# Tuning a minibinder against a Clostridium WYL domain protein

The target was a WYL domain-containing protein from Clostridium, possibly just one domain of it, and the binder was a small helical protein of 79 residues.

Target sequence: MNKEFVQAVHEKKLILLKFHSNEKGIITRTCVPFDFGPSKIYKDGQNRYHFYDLDSPSNNHNLSILPTQIINIEVLSKSFEPSDFVTWSKINWFLKRDWGKYS

Starting binder: NNDADAYDPELTAYIRDWLLEQYLANGGRLPKSEAEALRAFRASPSVRGSAVPEFSPSTIRSIFRSVFRNVRAEKEAEQ

A model of the two together, with the target as the first chain:
């Protein structure tokens, strides 16, 4: 599991993600990192990194990518508040974190 | 609470990816209506083989509607 990703989740830091987008080729996005684990939808058992994509041009900000799609993760100095991004009522993280009531 | 909006980020992303695949496969076109698109989604062999059928029909419809509207707006803005 990527050390920078885990650090950013625990420290609540934004990241700059460079990756192979299936739709758009190689792109860079400013993201909130929030989990690492398998998709519950694709039934392929493959672990994915899950991000909230702040640079998304649409209202669909969820970004879930395979480890092989990551080119680089840079931990930024700017922090995020989990309350700004965790809007669903059920929270079931694969990666443990101390996000207070959003853990 | 058990939110009636039934938000699920992974199902949301899956539906978006499916819609974009249809858009590209159909020469840069989406179905004319959400209802037509949802019917095609539920009938799709890849969708039927995924975990999507394990969600309630109302959960699927709610999330699908939101994603369809977003993708349609995005593609219209690109024209």
């Amino acid at each position: 599991m990527n050390k920078e990703f885990v650090q950013a989740v625990h420290e609540k830091k934004l990241i700059l993600l460079k990756f192979h987008s299936n739709e758009k080729g190689i792109i860079t996005r400013t993201c909130v990192p929030f989990d690492f684990g398998p998709s519950k939808i694709y039934k392929d058992g493959q672990n994915r990194y899950h991000f909230y994509d702040l640079d998304s041009p649409s209202n669909n900000h969820n970004l879930s990518i395979l480890p092989t799609q990551i080119i680089n993760i840079e931990v930024l100095s700017k922090s995020f508040e989990p309350s700004d991004f965790v809007t669903w009522s059920k929270i079931n993280w694969f990666l443990k974190r101390d996000w207070g009531k959003y853990s | 609470n058990n939110d009636a909006d039934a938000y699920d980020p992974e199902l949301t992303a899956y539906i978006r990816d499916w819609l974009l695949e249809q858009y590209l496969a159909n020469g840069g076109r989406l179905p004319k209506s959400e209802a037509e698109a949802l019917r095609a989604f539920r009938a799709s062999p890849s969708v039927r083989g995924s975990a999507v059928p394990e969600f309630s029909p109302s959960t699927i419809r709610s999330i699908f509607r939101s994603v369809f509207r977003n993708v349609r707006a995005e593609k219209e803005a690109e024209q």

The site combined strand residues, including the target's F34, H50 and H61 to S64, with loops around its E23, S39 to K43, S56 to N60 and T87 to K90.

All structures were modelled, and every effect on binding was judged from a model's scoring of the interface, not measured. Each round changed the best binder so far, the template, which was replaced only when a variant was predicted to bind better.

## Round 1: R to Q at position 16, D to S at 17, V to E at 52

The starting binder could not be docked reliably, so these residues had no known partners. The variant was predicted to bind less tightly. It was equally hard to place, leaving no contacts to explain why.

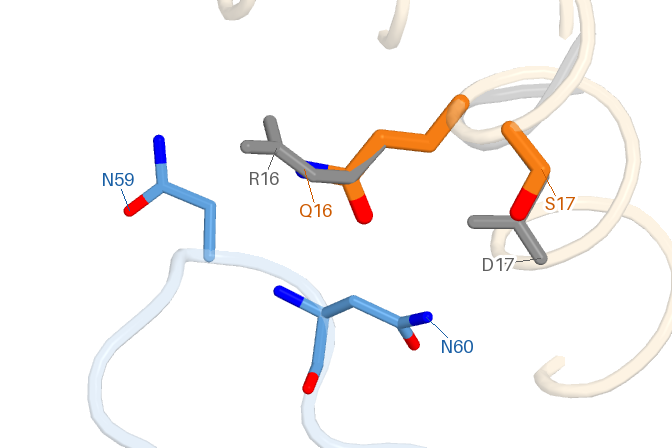
R to Q at 16 and D to S at 17 near target N59 and N60, with the old binder laid onto the new pose (old side chains gray, new orange, target blue). Throughout, dashed lines are the polar contacts of just the one model drawn; the text follows the consensus of the predictions, so the two can differ.

## Round 2: A to D at position 4, R to W at 16, N to E at 70

These residues also had no known partners. Grafting on the changes improved the predicted grip, making this the template. A defined pose emerged, with binder W16 against target N60, binder E70 against target N59, and binder D4 making no lasting contact. Tryptophan's broad ring may have helped seat the first helix, though no change was tested alone.

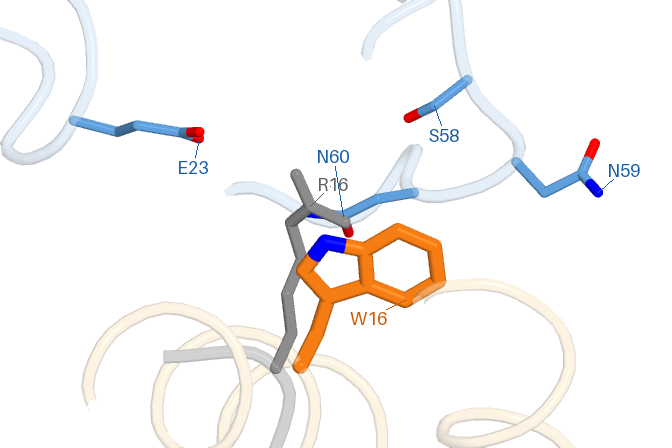
R to W at 16, with target E23, S58, N59 and N60.

## Round 3: E to D at position 10, Y to F at 14, E to N at 70

Binder E10 lay along target S39 to I41, hydrogen-bonding to S39 and the K40 backbone. Binder Y14 rested on target I41 and Y42, and binder E70 on target N59. The variant ranked below the template for predicted binding and lost its defined pose. Aspartate may have been too short for glutamate's hydrogen bonds, but the other changes could share the blame.

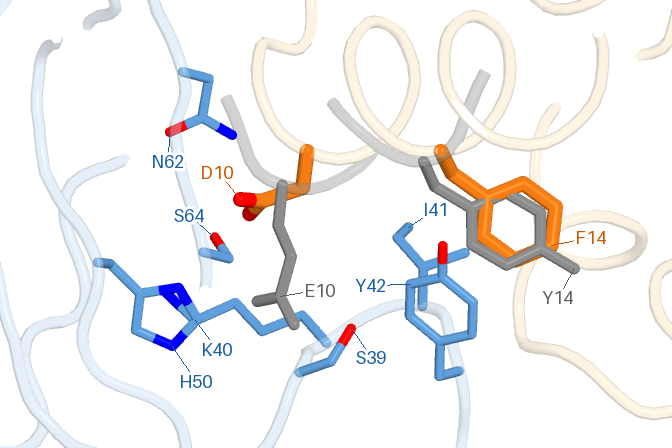
E to D at 10 and Y to F at 14, with target S39 to Y42.

## Round 4: E to Q at position 10, L to M at 11, S to N at 50

Binder E10 held the target's S39 to I41 loop, whose I41 was grazed by binder L11 and pressed by binder S50. Predicted binding ended up far worse, with no dependable pose. Glutamine keeps glutamate's length but not its charge, which might have mattered beside target K40.

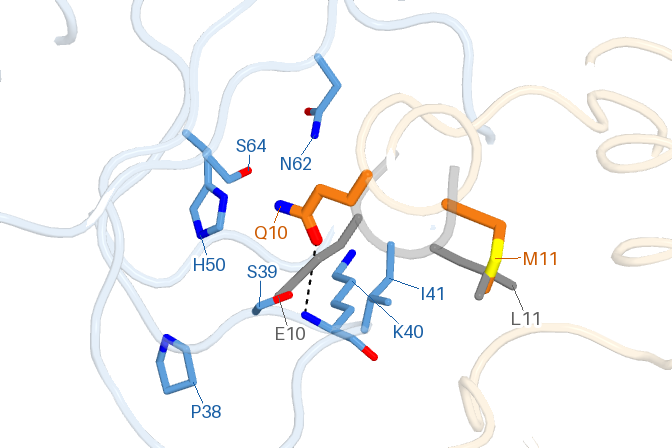
E to Q at 10 and L to M at 11, with target P38 to I41.

## Round 5: E to N at position 10, S to G at 50

Binder E10 and S50 both touched target I41, with E10 also hydrogen-bonding to that loop. The variant behaved as a weaker binder in the model and could not be placed. Asparagine gives up both reach and charge, while glycine removes a side chain, so either could have been responsible.

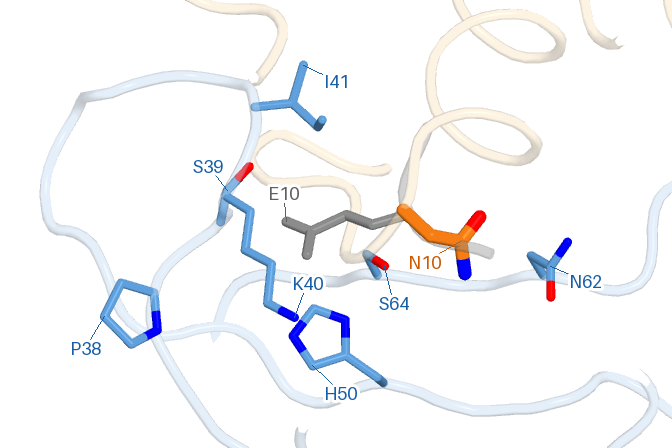
E to N at 10 near target P38 to I41, with the variant laid onto the earlier design's pose.

## Round 6: E to P at position 10

Binder E10 supplied hydrogen bonds to target S39 and the K40 backbone. With proline there, the binder was predicted to engage far less tightly, and its pose became uncertain. This single change suggested that the glutamate was an anchor, although proline's rigid backbone may also have hurt.

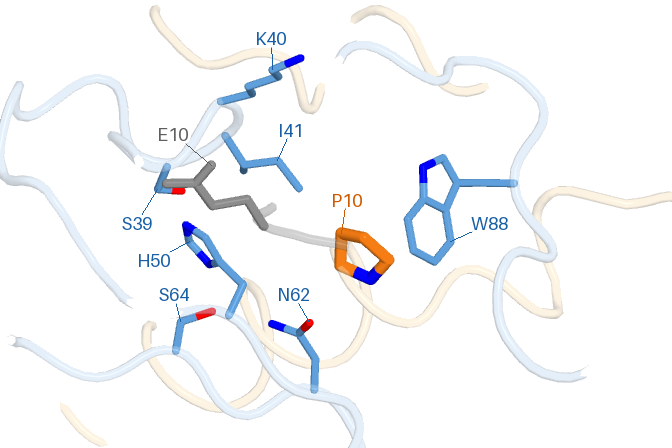
E to P at 10, with target S39 to I41 and H50.

## Round 7: L to M at position 11, S to G at 50

Binder L11 brushed target I41, and binder S50 sat against it. The variant was expected to bind less tightly than the template. The pose dissolved even with binder E10 intact, so rounds 4 and 5 could not be blamed on position 10 alone.

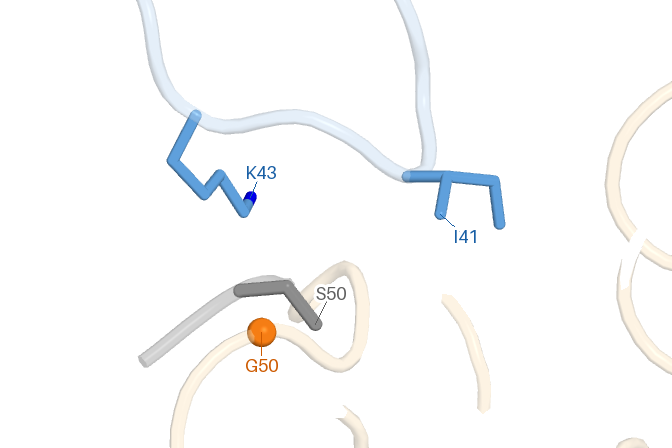
S to G at 50, with target I41 and K43.

## Round 8: T to N at position 12

Binder T12, in the first helix, had no consistent partner. Asparagine greatly strengthened the predicted grip, and this became the template.

Binder N12 hydrogen-bonded to both backbone and side chain of target N60 and N62. Its amide reaches farther than threonine's hydroxyl and offers separate donor and acceptor groups, which probably suited this polar strand edge. Binder E10, A13 and E70 also settled against target H50, L63 and S58, respectively.

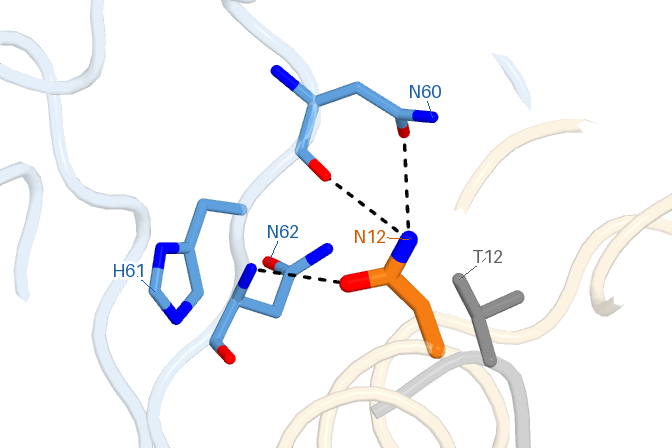
T to N at 12, with target N60, H61 and N62.

## Round 9: P to Y at position 9, A to E at 51

Binder P9 nestled against target F34 and W88. Binder A51 touched target I41 and K43, with a backbone-to-backbone hydrogen bond to I41. The variant ranked far below the template for predicted binding.

Binder Y9 added target H50 and binder E51 added target K40, but the pose moved, breaking the hydrogen bonds from binder Y7 to target N62 and binder N12 to the target N60 backbone. The extra bulk probably displaced the binder.

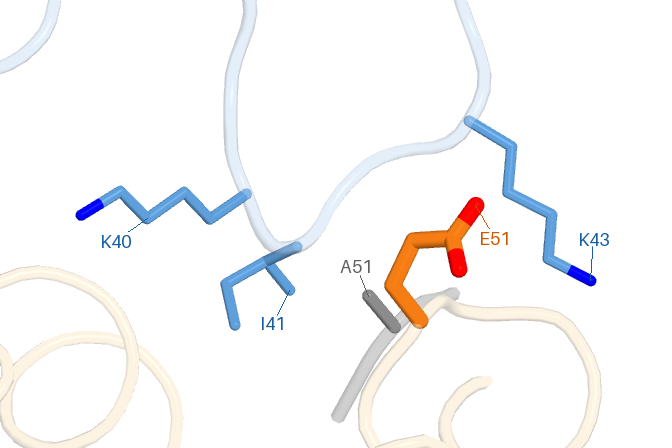
A to E at 51, with target K40, I41 and K43.

## Round 10: E to Q at position 10, A to P at 13, E to D at 74

Binder E10 bonded to the target K40 backbone, and binder A13 touched target N62 and L63. Binder E74 formed a salt bridge with target K24, near the like-charged target E23. Predicted binding came out far worse, with no reliable pose. Proline may have distorted the helix beside binder N12, though the changes could not be separated.

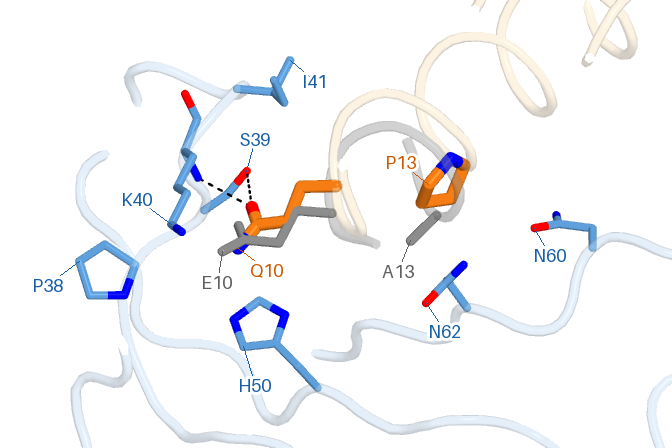
E to Q at 10 and A to P at 13, with target K40, I41, H50 and N62.

## Round 11: D to E at position 17, L to A at 20, E to P at 54

Binder D17 hydrogen-bonded to target Y42, binder L20 leaned on target E23, and binder E54 paired with target K43. The modelled variant was a badly compromised binder. In a shifted pose, binder E17 bonded to target N60 instead, binder A20 had no regular partner, and binder P54 only skimmed target K40 and K43. Any of these could have contributed.

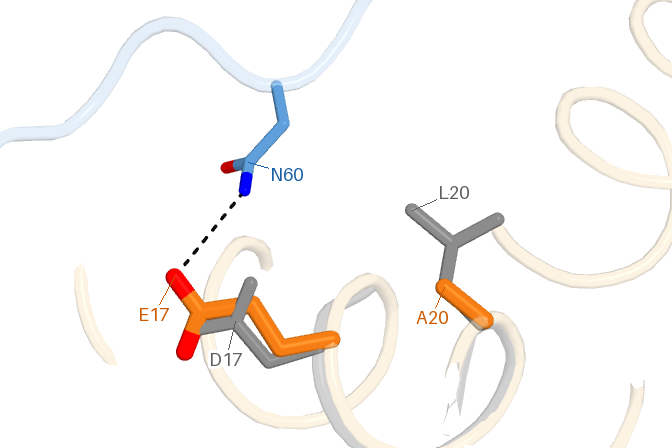
D to E at 17 and L to A at 20 near target N60, with the old binder laid onto the new pose.

## Round 12: E to P at position 54

Binder E54, in a loop, formed a salt bridge with target K43. The proline variant was predicted to engage far less tightly. Binder P54 merely grazed target K40, and the pose slid, costing binder Y7 and N12 hydrogen bonds. Losing the charge pair or stiffening the loop was the likely cause, and this change alone could account for round 11.

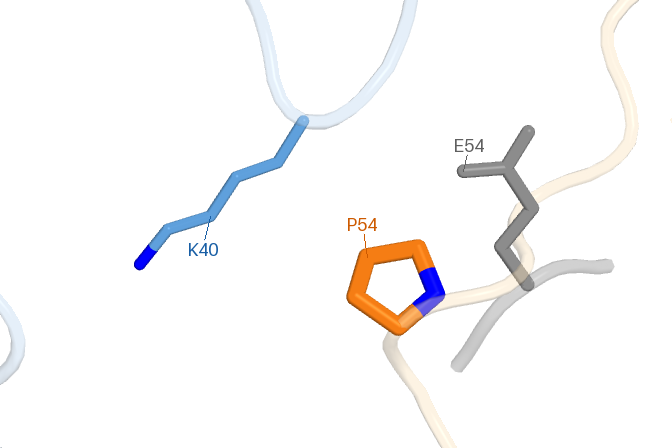
E to P at 54 near target K40, with the old binder laid onto the new pose.

## Round 13: P to L at position 9, K to N at 75

Binder P9 lay on target F34 and W88, while binder K75 paired with target E23 near the like-charged target K24. The variant was expected to bind far less tightly. The pose shifted, binder L9 traded target W88 for Y52 and N62, and binder N75 lost contact. As in round 9, a larger residue may have fitted this aromatic patch poorly, but the lost salt bridge could also explain it.

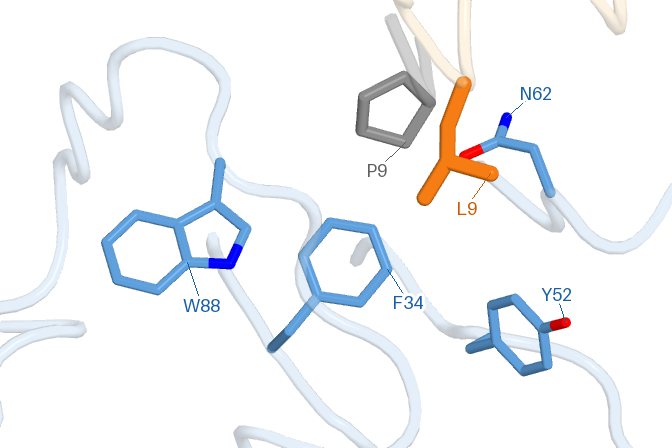
P to L at 9, with target F34, Y52, N62 and W88.

## Round 14: L to H at position 11, L to V at 24

Binder L11 just reached target I41, and binder L24 rested on target E23. These changes greatly loosened the predicted grip. Binder H11 pressed on target K40 and I41, binder V24 lost contact, and binder E10 came off target I41 as the pose moved. The ring may have crowded that loop, or valine may have been too short.

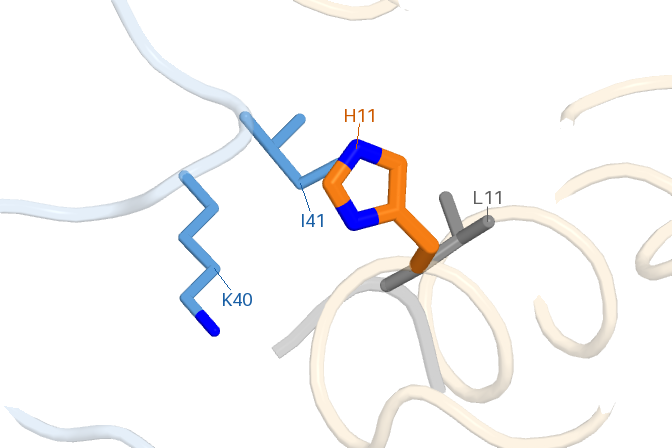
L to H at 11, with target K40 and I41.

## Round 15: L to I at position 11, L to E at 20

Binder L11 skimmed target I41, and binder L20 lay against target E23. The variant ranked lower for predicted binding. Binder I11 kept the light contact, but binder E20 found no partner and the pose shifted. Repulsion from target E23 was plausible, although losing leucine's packing would also fit round 11.

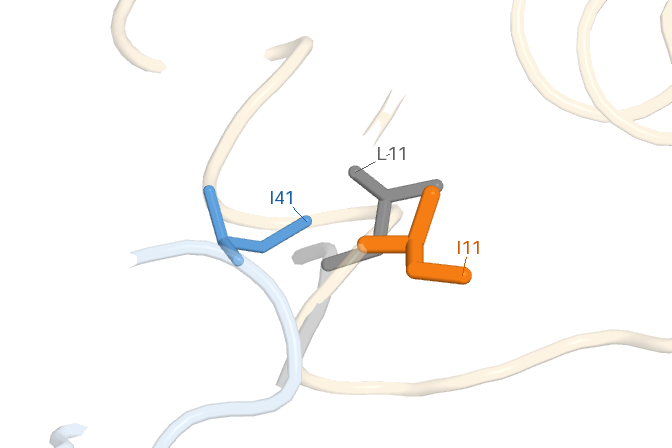
L to I at 11, with target I41.

## Round 16: A to V at position 51

Binder A51 sat against target I41 and K43, bonding backbone to backbone with I41. With valine, predicted binding ended up far worse. Binder V51 still touched both residues, but the backbone bond disappeared, as did the salt bridge from binder E54 to target K43 and the bond from binder N12 to the target N60 backbone. Together with round 9, this suggested little room beyond a methyl group.

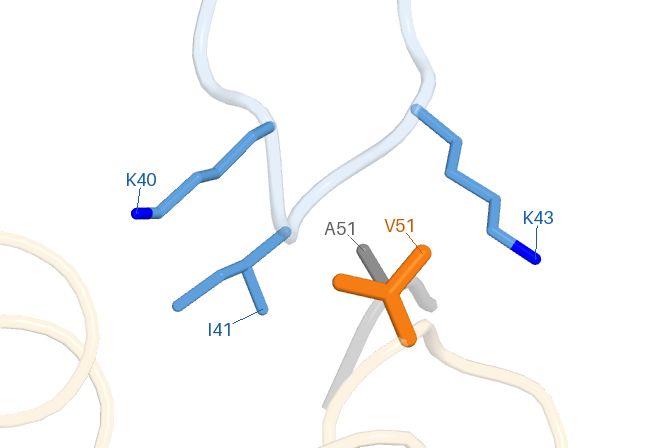
A to V at 51, with target K40, I41 and K43.

## Round 17: Y to F at position 14, E to D at 70

Binder Y14 lay on target I41 and Y42. Binder E70 touched target S58 and N60, hydrogen-bonding to S58. The variant behaved as an improved binder in the model and became the template.

Binder F14 kept the same partners, suggesting that the hydroxyl was dispensable. Binder D70 stayed against target S58 but bonded to N60, and binder D5 gained a hydrogen bond to target S89. The shorter acid may have fitted better, though neither change was isolated.

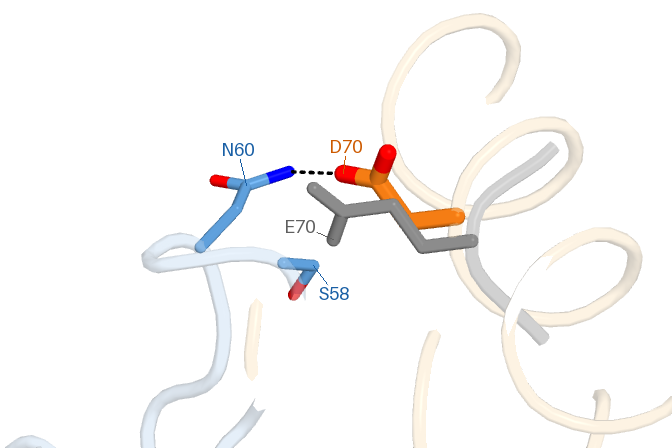
E to D at 70, with target S58 and N60.

## Round 18: E to P at position 10, E to A at 74

Binder E10 contacted target K40, I41 and H50, while binder E74 sat near the like-charged target E23. The variant was predicted to engage far less tightly and had no trustworthy pose. Any relief of repulsion was probably outweighed by the proline, as round 6 suggested.

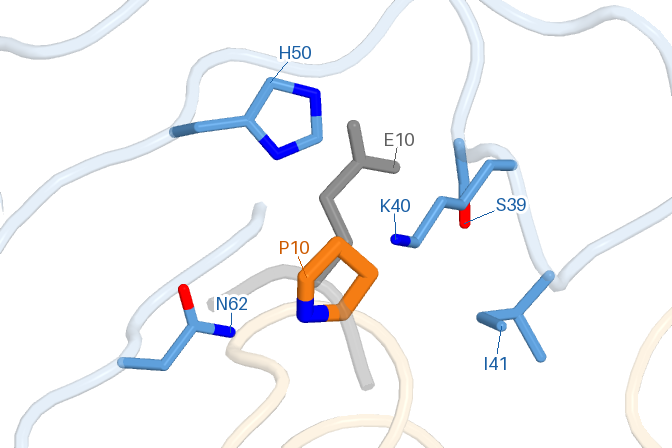
E to P at 10, with target S39 to I41, H50 and N62.

## Round 19: S to R at position 66

Binder S66, in the fourth helix, hydrogen-bonded to target N60. The arginine variant was expected to bind less tightly. Binder R66 touched target N60 without that bond, binder N12 lost a bond to target N62, and binder W16 swapped its bond to the target N60 backbone for one to H61. The long side chain probably disturbed this polar network.

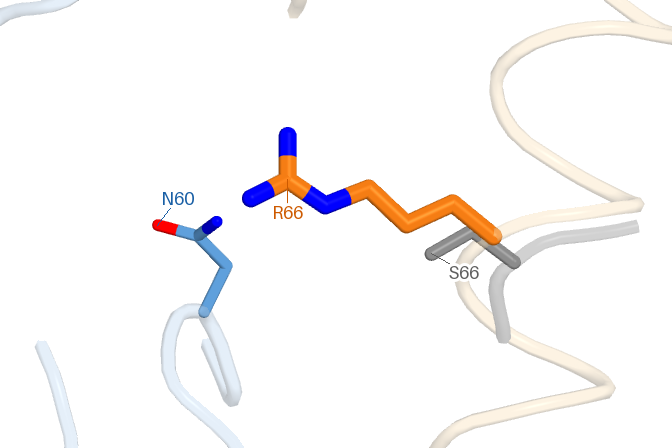
S to R at 66, with target N60.

## The final design

The best design came from round 17, with a confidently modelled interface and far better predicted binding than the start. It carried A to D at position 4, T to N at 12, Y to F at 14, R to W at 16 and N to D at 70.

Final binder: NNDDDAYDPELNAFIWDWLLEQYLANGGRLPKSEAEALRAFRASPSVRGSAVPEFSPSTIRSIFRSVFRDVRAEKEAEQ

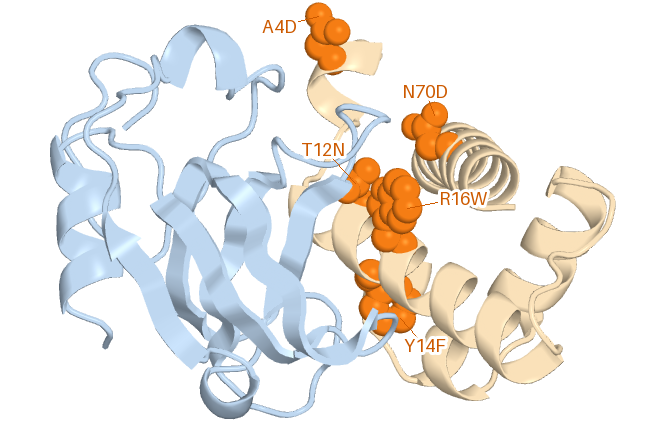
The final complex, with the target pale blue, the binder pale orange, and side chains that differ from the start as orange spheres.

## What this target wants

The predictions favored compact polar partners for the target's N60 to N62 stretch: above all asparagine at binder position 12, supported by serine at 66 and aspartate at 70, with tryptophan alongside at 16.

At the target's K40 to K43 loop, they favored binder glutamates at 10 and 54, alanine at 51 and an aromatic ring at 14. With less direct evidence, they also favored binder P9 against target F34 and W88, and binder L20, L24 and K75 against target E23.

The models argued against proline at binder positions 10 and 54, and against added bulk at 51, 66 and probably 9. Every variant replacing binder E10 lost its defined pose, and new contacts did not compensate when the hydrogen bonds to target N60 and N62 slipped.